Client: My target is a restriction endonuclease type IV Mrr domain-containing protein from Thermaceae: MVYLRLANFMTPTPAPKRNLARYLAALLNRCPNWVAALPEALSGPQLTARSPSGVVYAFDLQMEGPVGEAEVEGLYKALIPGQRGVMVCQTGEYTPAALERAQEHQILLWSFEQLDYLILAAELEMNAPLAYAGLEVEAPKTYAPEAEPSITASGVFRV

My starting design is a 63-residue minibinder: MTLKEALKFLEELATTDPKKAVKIAKKMKKEFVKKAKDKKEGKRIKRRFKFFERYFEYLKRNN

The predicted pose of the binder on its target:
């Protein structure tokens, strides 16, 4: 079957997650007194960052949604004592169980909104606002699913 | 194709060809916005693409 050229290419790979970690680290490292690094560990968070106040955040970069309770629990179990977990879901799709589990573990849930704050903070080279606006904001209370927009892909690609 | 499928495709493409990923992202954004049911959905679509365009531009400049 010749599906449109997009169908089977939507499966994520480790490289997209690694690239996202590099990008987010670069953004955080532009913020004064933030220090971000990509850990060498084979499992667990893909990115860590120390804030100006000394809090170490450990980021789990989910490329696929929806993010469920299992992903949140996995991040929690990978934290070193004193670290605060940040789950990043690019689509912002968190199940109700994930929201509940994150609240229990005090894990931050990021979507595009928090990523927009990070980008702005990095562009302005701001210190404190990132800690208040991006990393210490409560998790989104509910992802309200809407009908997913769709298009016909035929005219978008160069064949 | 859904917006979720499109963004997943673009992420994979950007691993090997971020320049092309940027070009296609801009085209896809226009098509999704054109088909949006109202202005609110159009703004949401633009916001989702804004992050990816900046991210892919970073990949393009840093490859």

Where does it sit?

Consultant: The binder's third helix lies against target helices bearing Leu20, Tyr23, Phe112 and Ile119. Its first helix reaches the target loops around Met63 and Gln90, and further contacts involve the target's tail, from Glu146 onward. All structures and effects on binding discussed here are computed predictions, not measurements.

Client: What happens with E12Q and Y58M in the binder?

Consultant: That variant is predicted to bind far worse. Binder Tyr58 rests against target Arg22, Tyr23 and Ala26, while binder Glu12 only grazes target Pro16. With both mutations, the binder cannot be placed reliably. Losing the ring seems the likelier cause, though the pair does not separate the two.

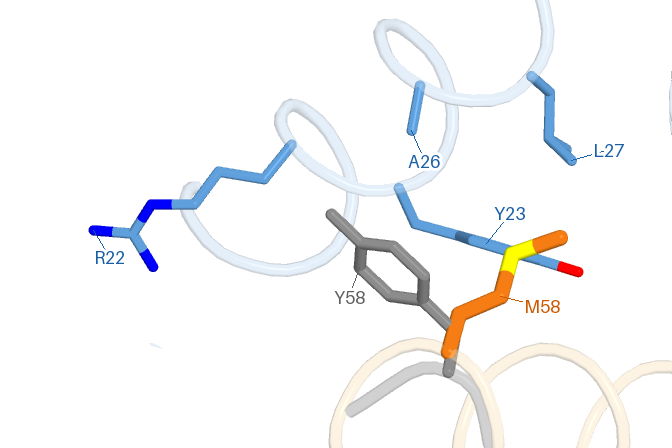
Y58M overlaid on the parent's pose, with the old side chain gray, the new one orange, and target Arg22, Tyr23, Ala26 and Leu27 blue. Here and below, any dashes link polar atoms that lie close in one sampled model; the text follows the consensus of the predictions, so the two can differ.

Client: And Y58Q alone?

Consultant: The predicted effect is strongly negative, and no dependable binding arrangement emerges. Glutamine is polar and flexible, so it probably cannot replace the broad face that tyrosine presents to target Arg22, Tyr23 and Ala26.

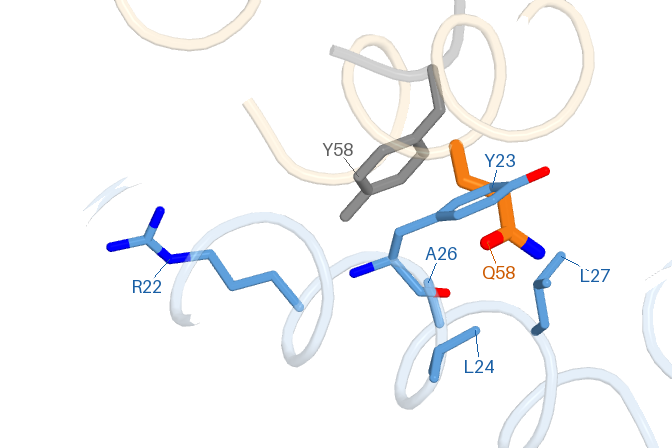
Y58Q overlaid on the parent's pose, beside target Arg22, Tyr23 and Ala26.

Client: What about L3K with E5I?

Consultant: This variant is predicted to bind much worse. Binder Leu3 lies against target Pro149 and shares a backbone hydrogen bond with it, whereas binder Glu5 has no consistent partner. The variant's position is uncertain. A charged lysine may suit the nonpolar proline poorly, but either mutation could be responsible.

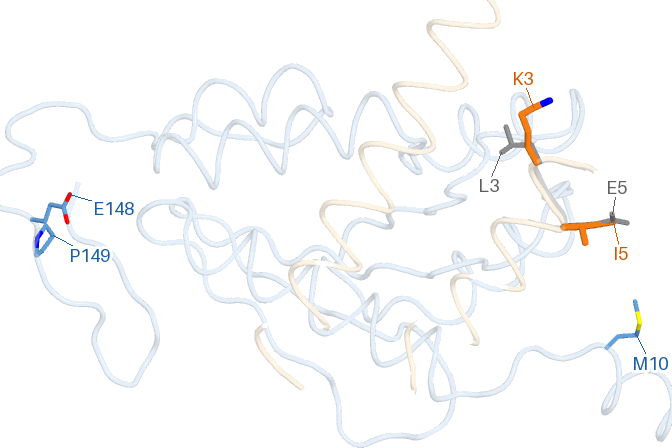
L3K and E5I, shown with target Met10, Glu148 and Pro149.

Client: How do F9Y and T15R fare?

Consultant: Their predicted effect is large and negative. Binder Phe9 leans on target Phe157, a contact tyrosine does not maintain. Binder Thr15 fits against target Ala15, but arginine merely brushes neighboring Pro16. Both positions lose packing, so both may contribute.

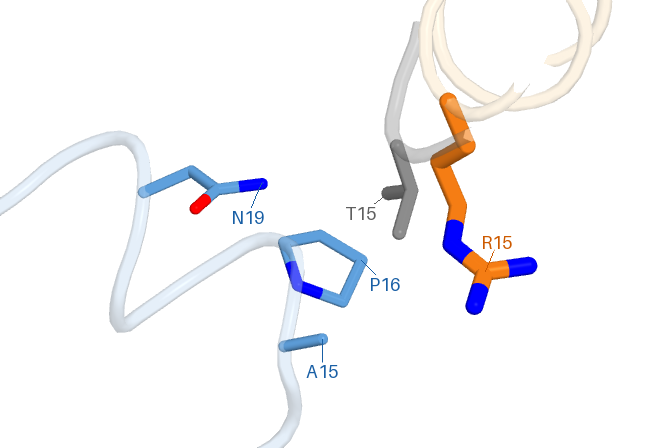
T15R near target Ala15, Pro16 and Asn19.

Client: What does F52N do?

Consultant: The design is predicted to bind far worse. Binder Phe52 packs against target Gln90, and asparagine hydrogen-bonds to it instead. Binder Phe51 also gains contact with Gln90, while binder Lys4 loses its hydrogen bond to the backbone of target Gly65. The new polar contact apparently cannot make up for the missing ring.

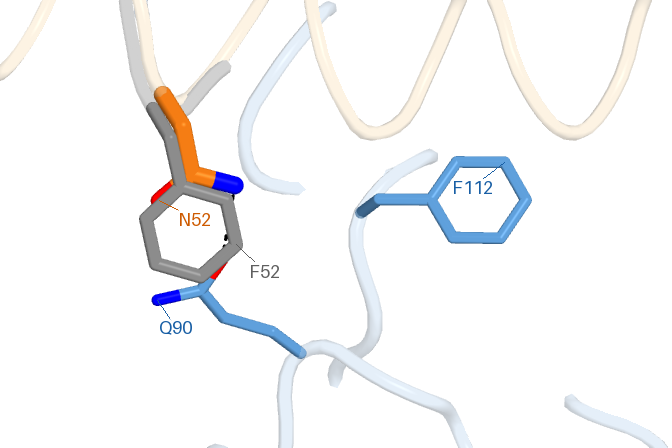
F52N with target Gln90 and Phe112.

Client: What if the mutation is Y58A?

Consultant: Predicted binding is much worse, with no trustworthy placement of the binder. Alanine's methyl group presumably leaves bare most of the surface that tyrosine covers on target Arg22, Tyr23 and Ala26.

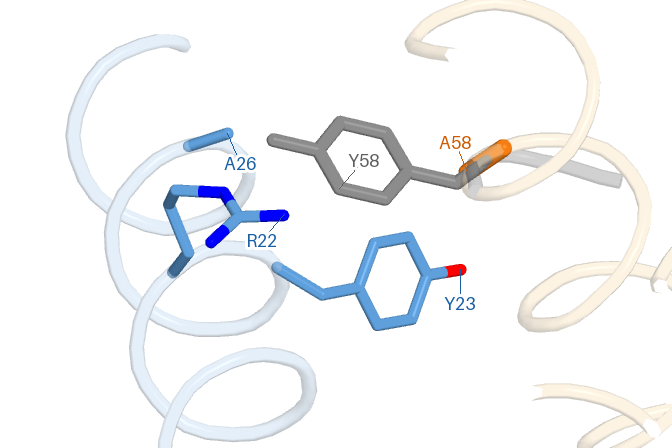
Y58A facing target Arg22, Tyr23 and Ala26.

Client: And L3I together with F51Y?

Consultant: The predicted effect is sharply negative. Binder Ile3 lacks leucine's contacts with target Pro149. Binder Phe51 nestles among target Leu20, Tyr23, Leu115 and Ile119; tyrosine leaves the first two, meets Phe112 and hydrogen-bonds to Gln90. The binder shifts, its Arg54 losing a salt bridge to target Glu123 as its Arg44 gains one to Glu113. A hydroxyl may be unwelcome in that hydrophobic pocket, although F51Y is not tested alone.

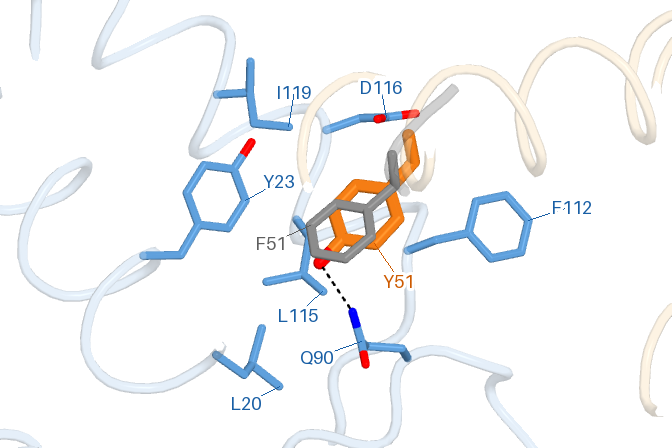
F51Y among target Leu20, Tyr23, Gln90, Phe112, Leu115 and Ile119.

Client: What comes of Y55R and L59H?

Consultant: That pair is predicted to bind far worse. Binder Tyr55 lies against target Asn19, Leu20 and Tyr23 and hydrogen-bonds to the backbone of Pro16 and Leu20, while binder Leu59 touches Asn19. The variant has no well-defined position, perhaps because more polar side chains cannot reproduce this fit.

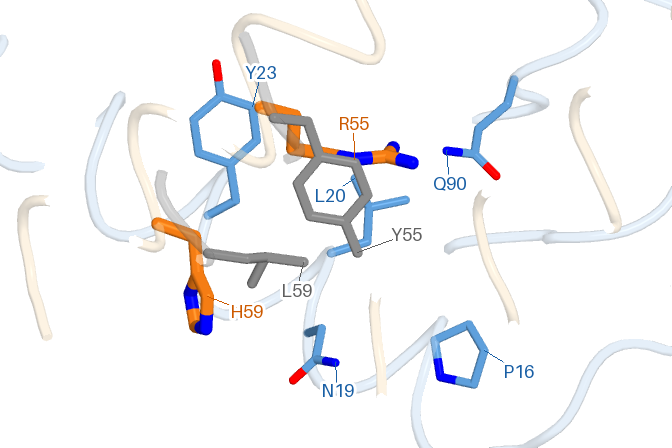
Y55R and L59H overlaid on the parent's pose, near target Pro16, Asn19, Leu20 and Tyr23.

Client: How about R48E with F52Y?

Consultant: This variant is predicted to bind better, and it becomes the parent. Binder Glu48 keeps arginine's packing against target Phe112 but gives up the salt bridge to Glu148. Binder Tyr52 trades packing on target Gln90 for a hydrogen bond to it, and also meets Phe112. The binder shifts, and its Lys4 loses the hydrogen bond to target Gly65. Offering both a ring and a polar group plausibly helps at position 52, but the credit belongs to the pair.

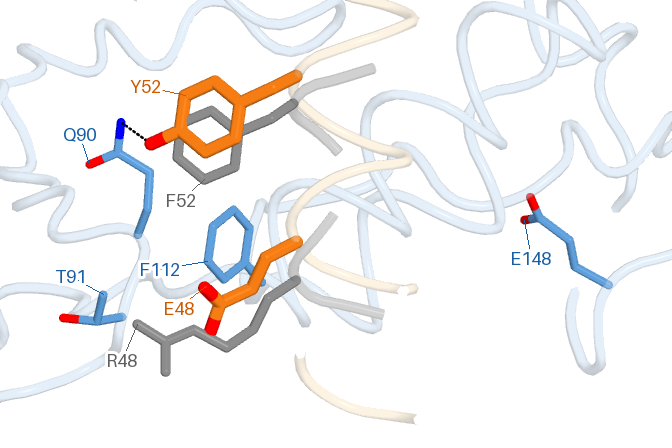
R48E and F52Y with target Gln90, Thr91, Phe112 and Glu148.

Client: On that parent, what do K4P and L59P do?

Consultant: They have a strongly negative predicted effect. In the parent, binder Lys4 forms a salt bridge with target Glu93, and binder Leu59 contacts target Asn19. The variant cannot be positioned with confidence. Proline lacks the backbone NH that helices rely on, so it may distort both helices as well as removing those side chains.

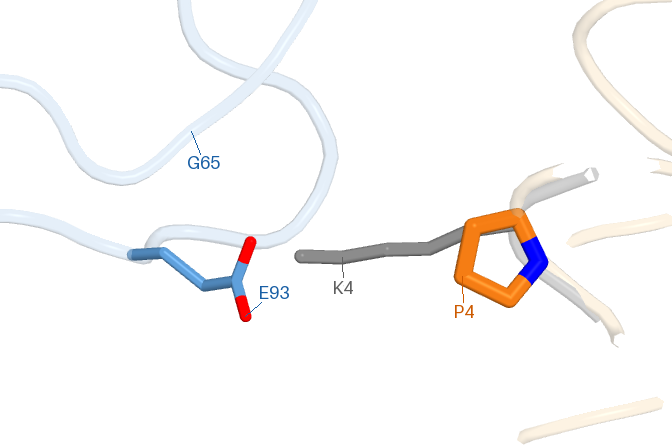
K4P overlaid on the parent's pose, beside target Gly65 and Glu93.

Client: And E48D with Y58D?

Consultant: The variant is predicted to bind much worse, and how it would sit is unclear. Binder Glu48 reaches target Phe112, and binder Tyr58, besides its packing, hydrogen-bonds to the backbone of target Arg22 in this parent. Short, charged aspartates probably cover those surfaces poorly.

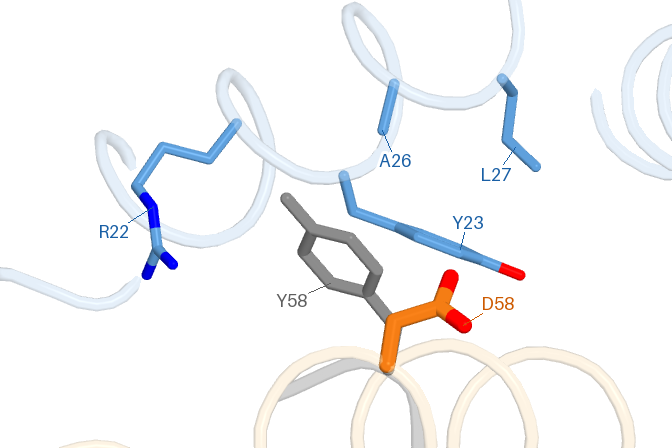
Y58D overlaid on the parent's pose, with target Arg22, Tyr23, Ala26 and Leu27.

Client: What is the effect of Y52L?

Consultant: It is predicted to be strongly negative. Leucine keeps neither tyrosine's hydrogen bond to target Gln90 nor its packing against Phe112, and only skims Gln90. Binder Asn62 also loses its hydrogen bond to target Arg22. Together with F52N, this suggests that position 52 needs an aromatic ring.

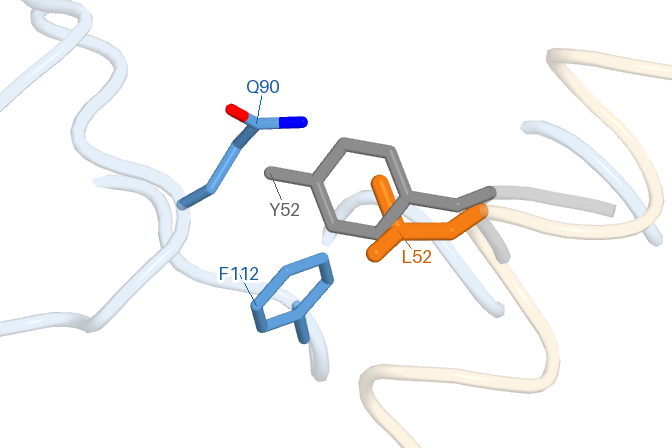
Y52L next to target Gln90 and Phe112.

Client: What about E11G and R54Q?

Consultant: With those, the design is predicted to bind far worse and has no reliable placement. Binder Glu11 lightly touches target Pro16, Met63 and Gln90, while binder Arg54 lies along target Ile119 and pairs with Glu123. Glutamine cannot supply that charge, and glycine may loosen the first helix; either could matter.

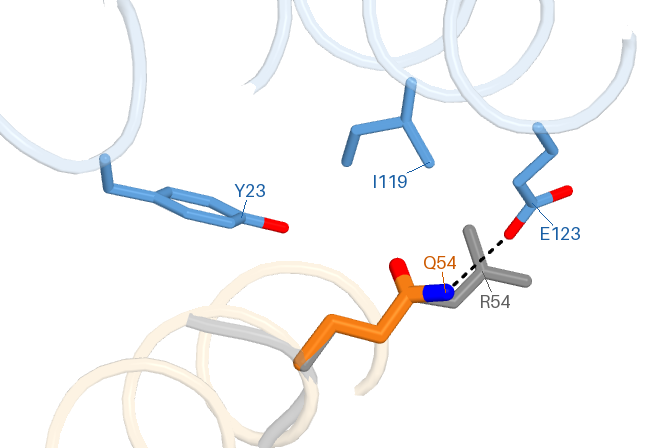
R54Q with target Tyr23, Ile119 and Glu123.

Client: How does T15Q with Y55F turn out?

Consultant: The predicted effect is heavily negative, leaving the binding arrangement unresolved. Binder Thr15 sits against target Pro16, and binder Tyr55 hydrogen-bonds to the target backbone at Pro16 and Leu20. Phenylalanine lacks the hydroxyl for such bonds, which may explain the drop, but the longer glutamine could also be at fault.

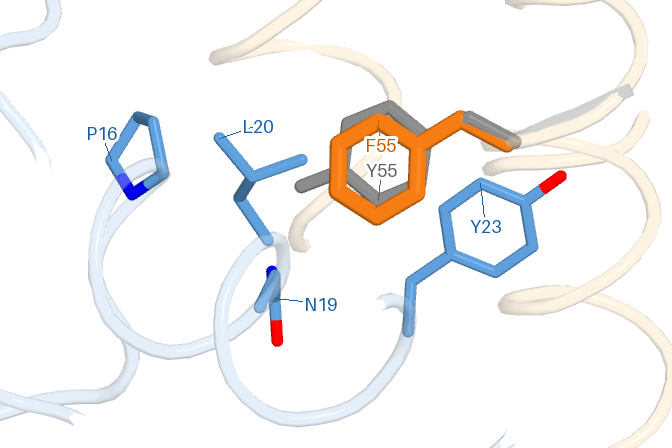
Y55F overlaid on the parent's pose, among target Pro16, Asn19, Leu20 and Tyr23.

Client: And K8H plus L59W?

Consultant: That variant is predicted to bind far worse, with no convincing position on the target. Mostly neutral histidine is a poor substitute for binder Lys8 in its salt bridge with target Glu64. Tryptophan may also be too bulky where binder Leu59 meets target Asn19.

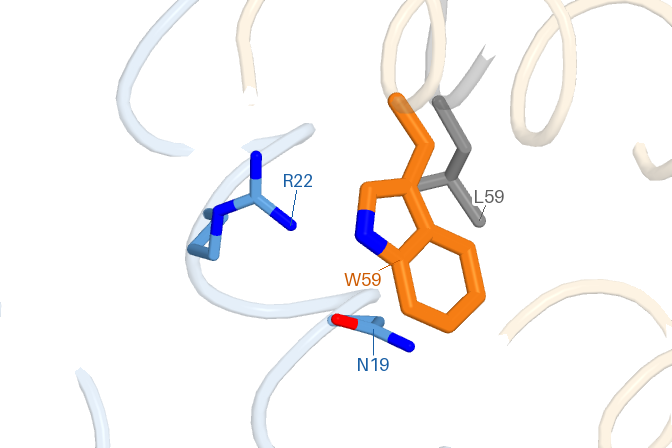
L59W overlaid on the parent's pose, near target Asn19 and Arg22.

Client: What does N62F do?

Consultant: Its predicted effect is large and negative. Binder Asn62 has a backbone hydrogen bond with target Arg22, whereas phenylalanine makes only glancing contact, and the binder shifts. That bond may help hold the end of the helix in place.

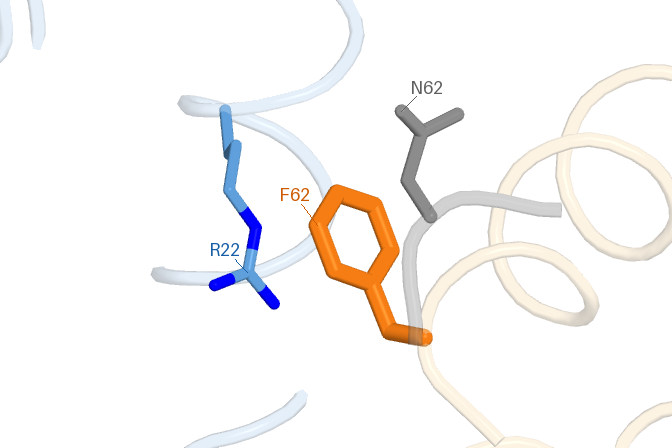
N62F beside target Arg22.

Client: What happens with Y58V?

Consultant: The variant is predicted to bind much worse and cannot be placed with any certainty. Valine is hydrophobic, but probably too short to span target Arg22, Tyr23 and Ala26 as tyrosine does, and its branching suits helices less well.

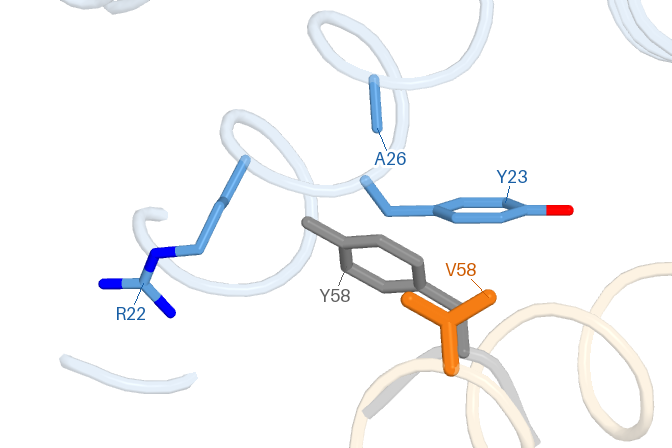
Y58V with target Arg22, Tyr23 and Ala26.

Client: And T15V with Y58W?

Consultant: The predicted effect is positive, so both mutations join the parent. Binder Val15 contacts target Ala15 as well as Pro16, which threonine already touches. Binder Trp58 still covers target Arg22, Tyr23 and Ala26, though without tyrosine's hydrogen bond to the Arg22 backbone. A large aromatic face thus seems to matter more than that bond, but the gain could come from either mutation.

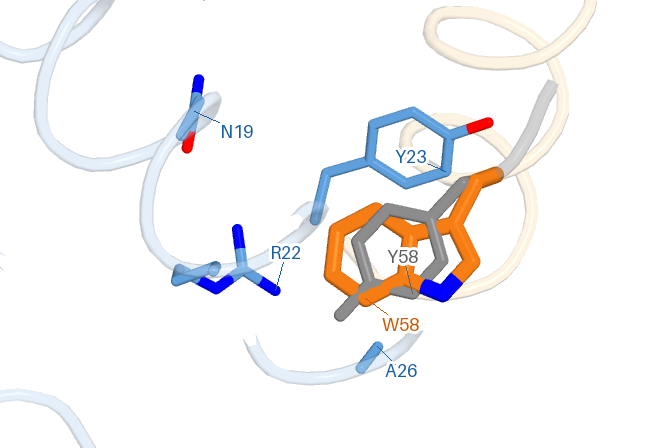
Y58W alongside target Asn19, Arg22, Tyr23 and Ala26.

Client: What about L7Y?

Consultant: It is predicted to bind better and is carried forward. Binder Leu7 has no lasting target contact, whereas tyrosine reaches target Phe112. The binder shifts, and its Tyr55 loses the hydrogen bond to target Pro16 while keeping the one to Leu20. The added aromatic packing plausibly outweighs that loss.

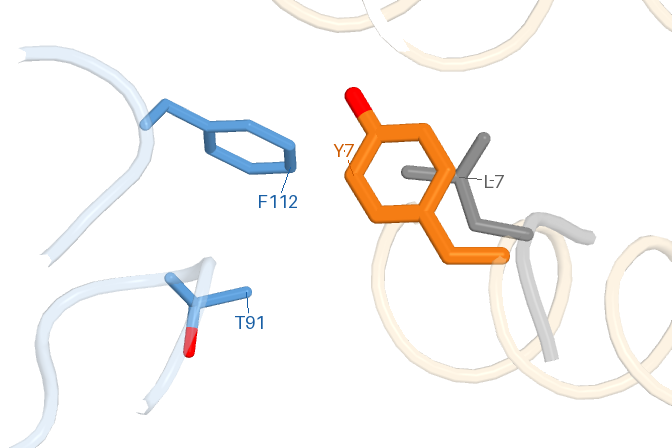
L7Y near target Thr91 and Phe112.

Client: Which design comes out best overall?

Consultant: The one carrying L7Y, T15V, R48E, F52Y and Y58W, which has a confidently modelled interface and is predicted to bind far better than the start: MTLKEAYKFLEELAVTDPKKAVKIAKKMKKEFVKKAKDKKEGKRIKREFKFYERYFEWLKRNN

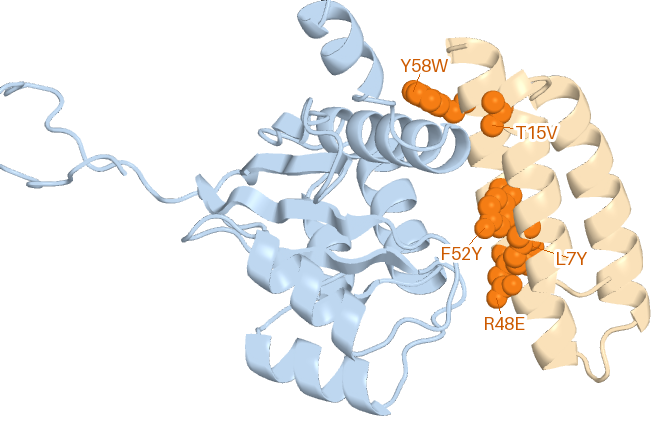
The whole final complex, with the target pale blue, the binder pale orange and the side chains that differ from the start as orange spheres.

Client: So what does this target want from a binder?

Consultant: The predictions favor an aromatic face on the binder's third helix. That means Phe51 against target Tyr23, Leu115 and Ile119, Tyr55 bonded to the backbone of target Leu20, and tryptophan or tyrosine at 58 over target Arg22, Tyr23 and Ala26. They also favor surrounding target Phe112 with binder Tyr7, Glu48 and Tyr52, and a compact residue such as Val15 beside target Ala15 and Pro16.

Around this core, the favored design pairs binder Lys4, Lys8 and Arg54 with target Glu93, Glu64 and Glu123, and keeps binder Glu11, Leu59 and Asn62 at target Gln90, Asn19 and Arg22, respectively. The predictions argue most clearly against nonaromatic residues at binder positions 52 and 58, and phenylalanine at 62. Prolines or glycine in the helices, a hydroxyl added at 51 and one removed at 55 also look unfavorable, though that evidence comes only from paired mutations.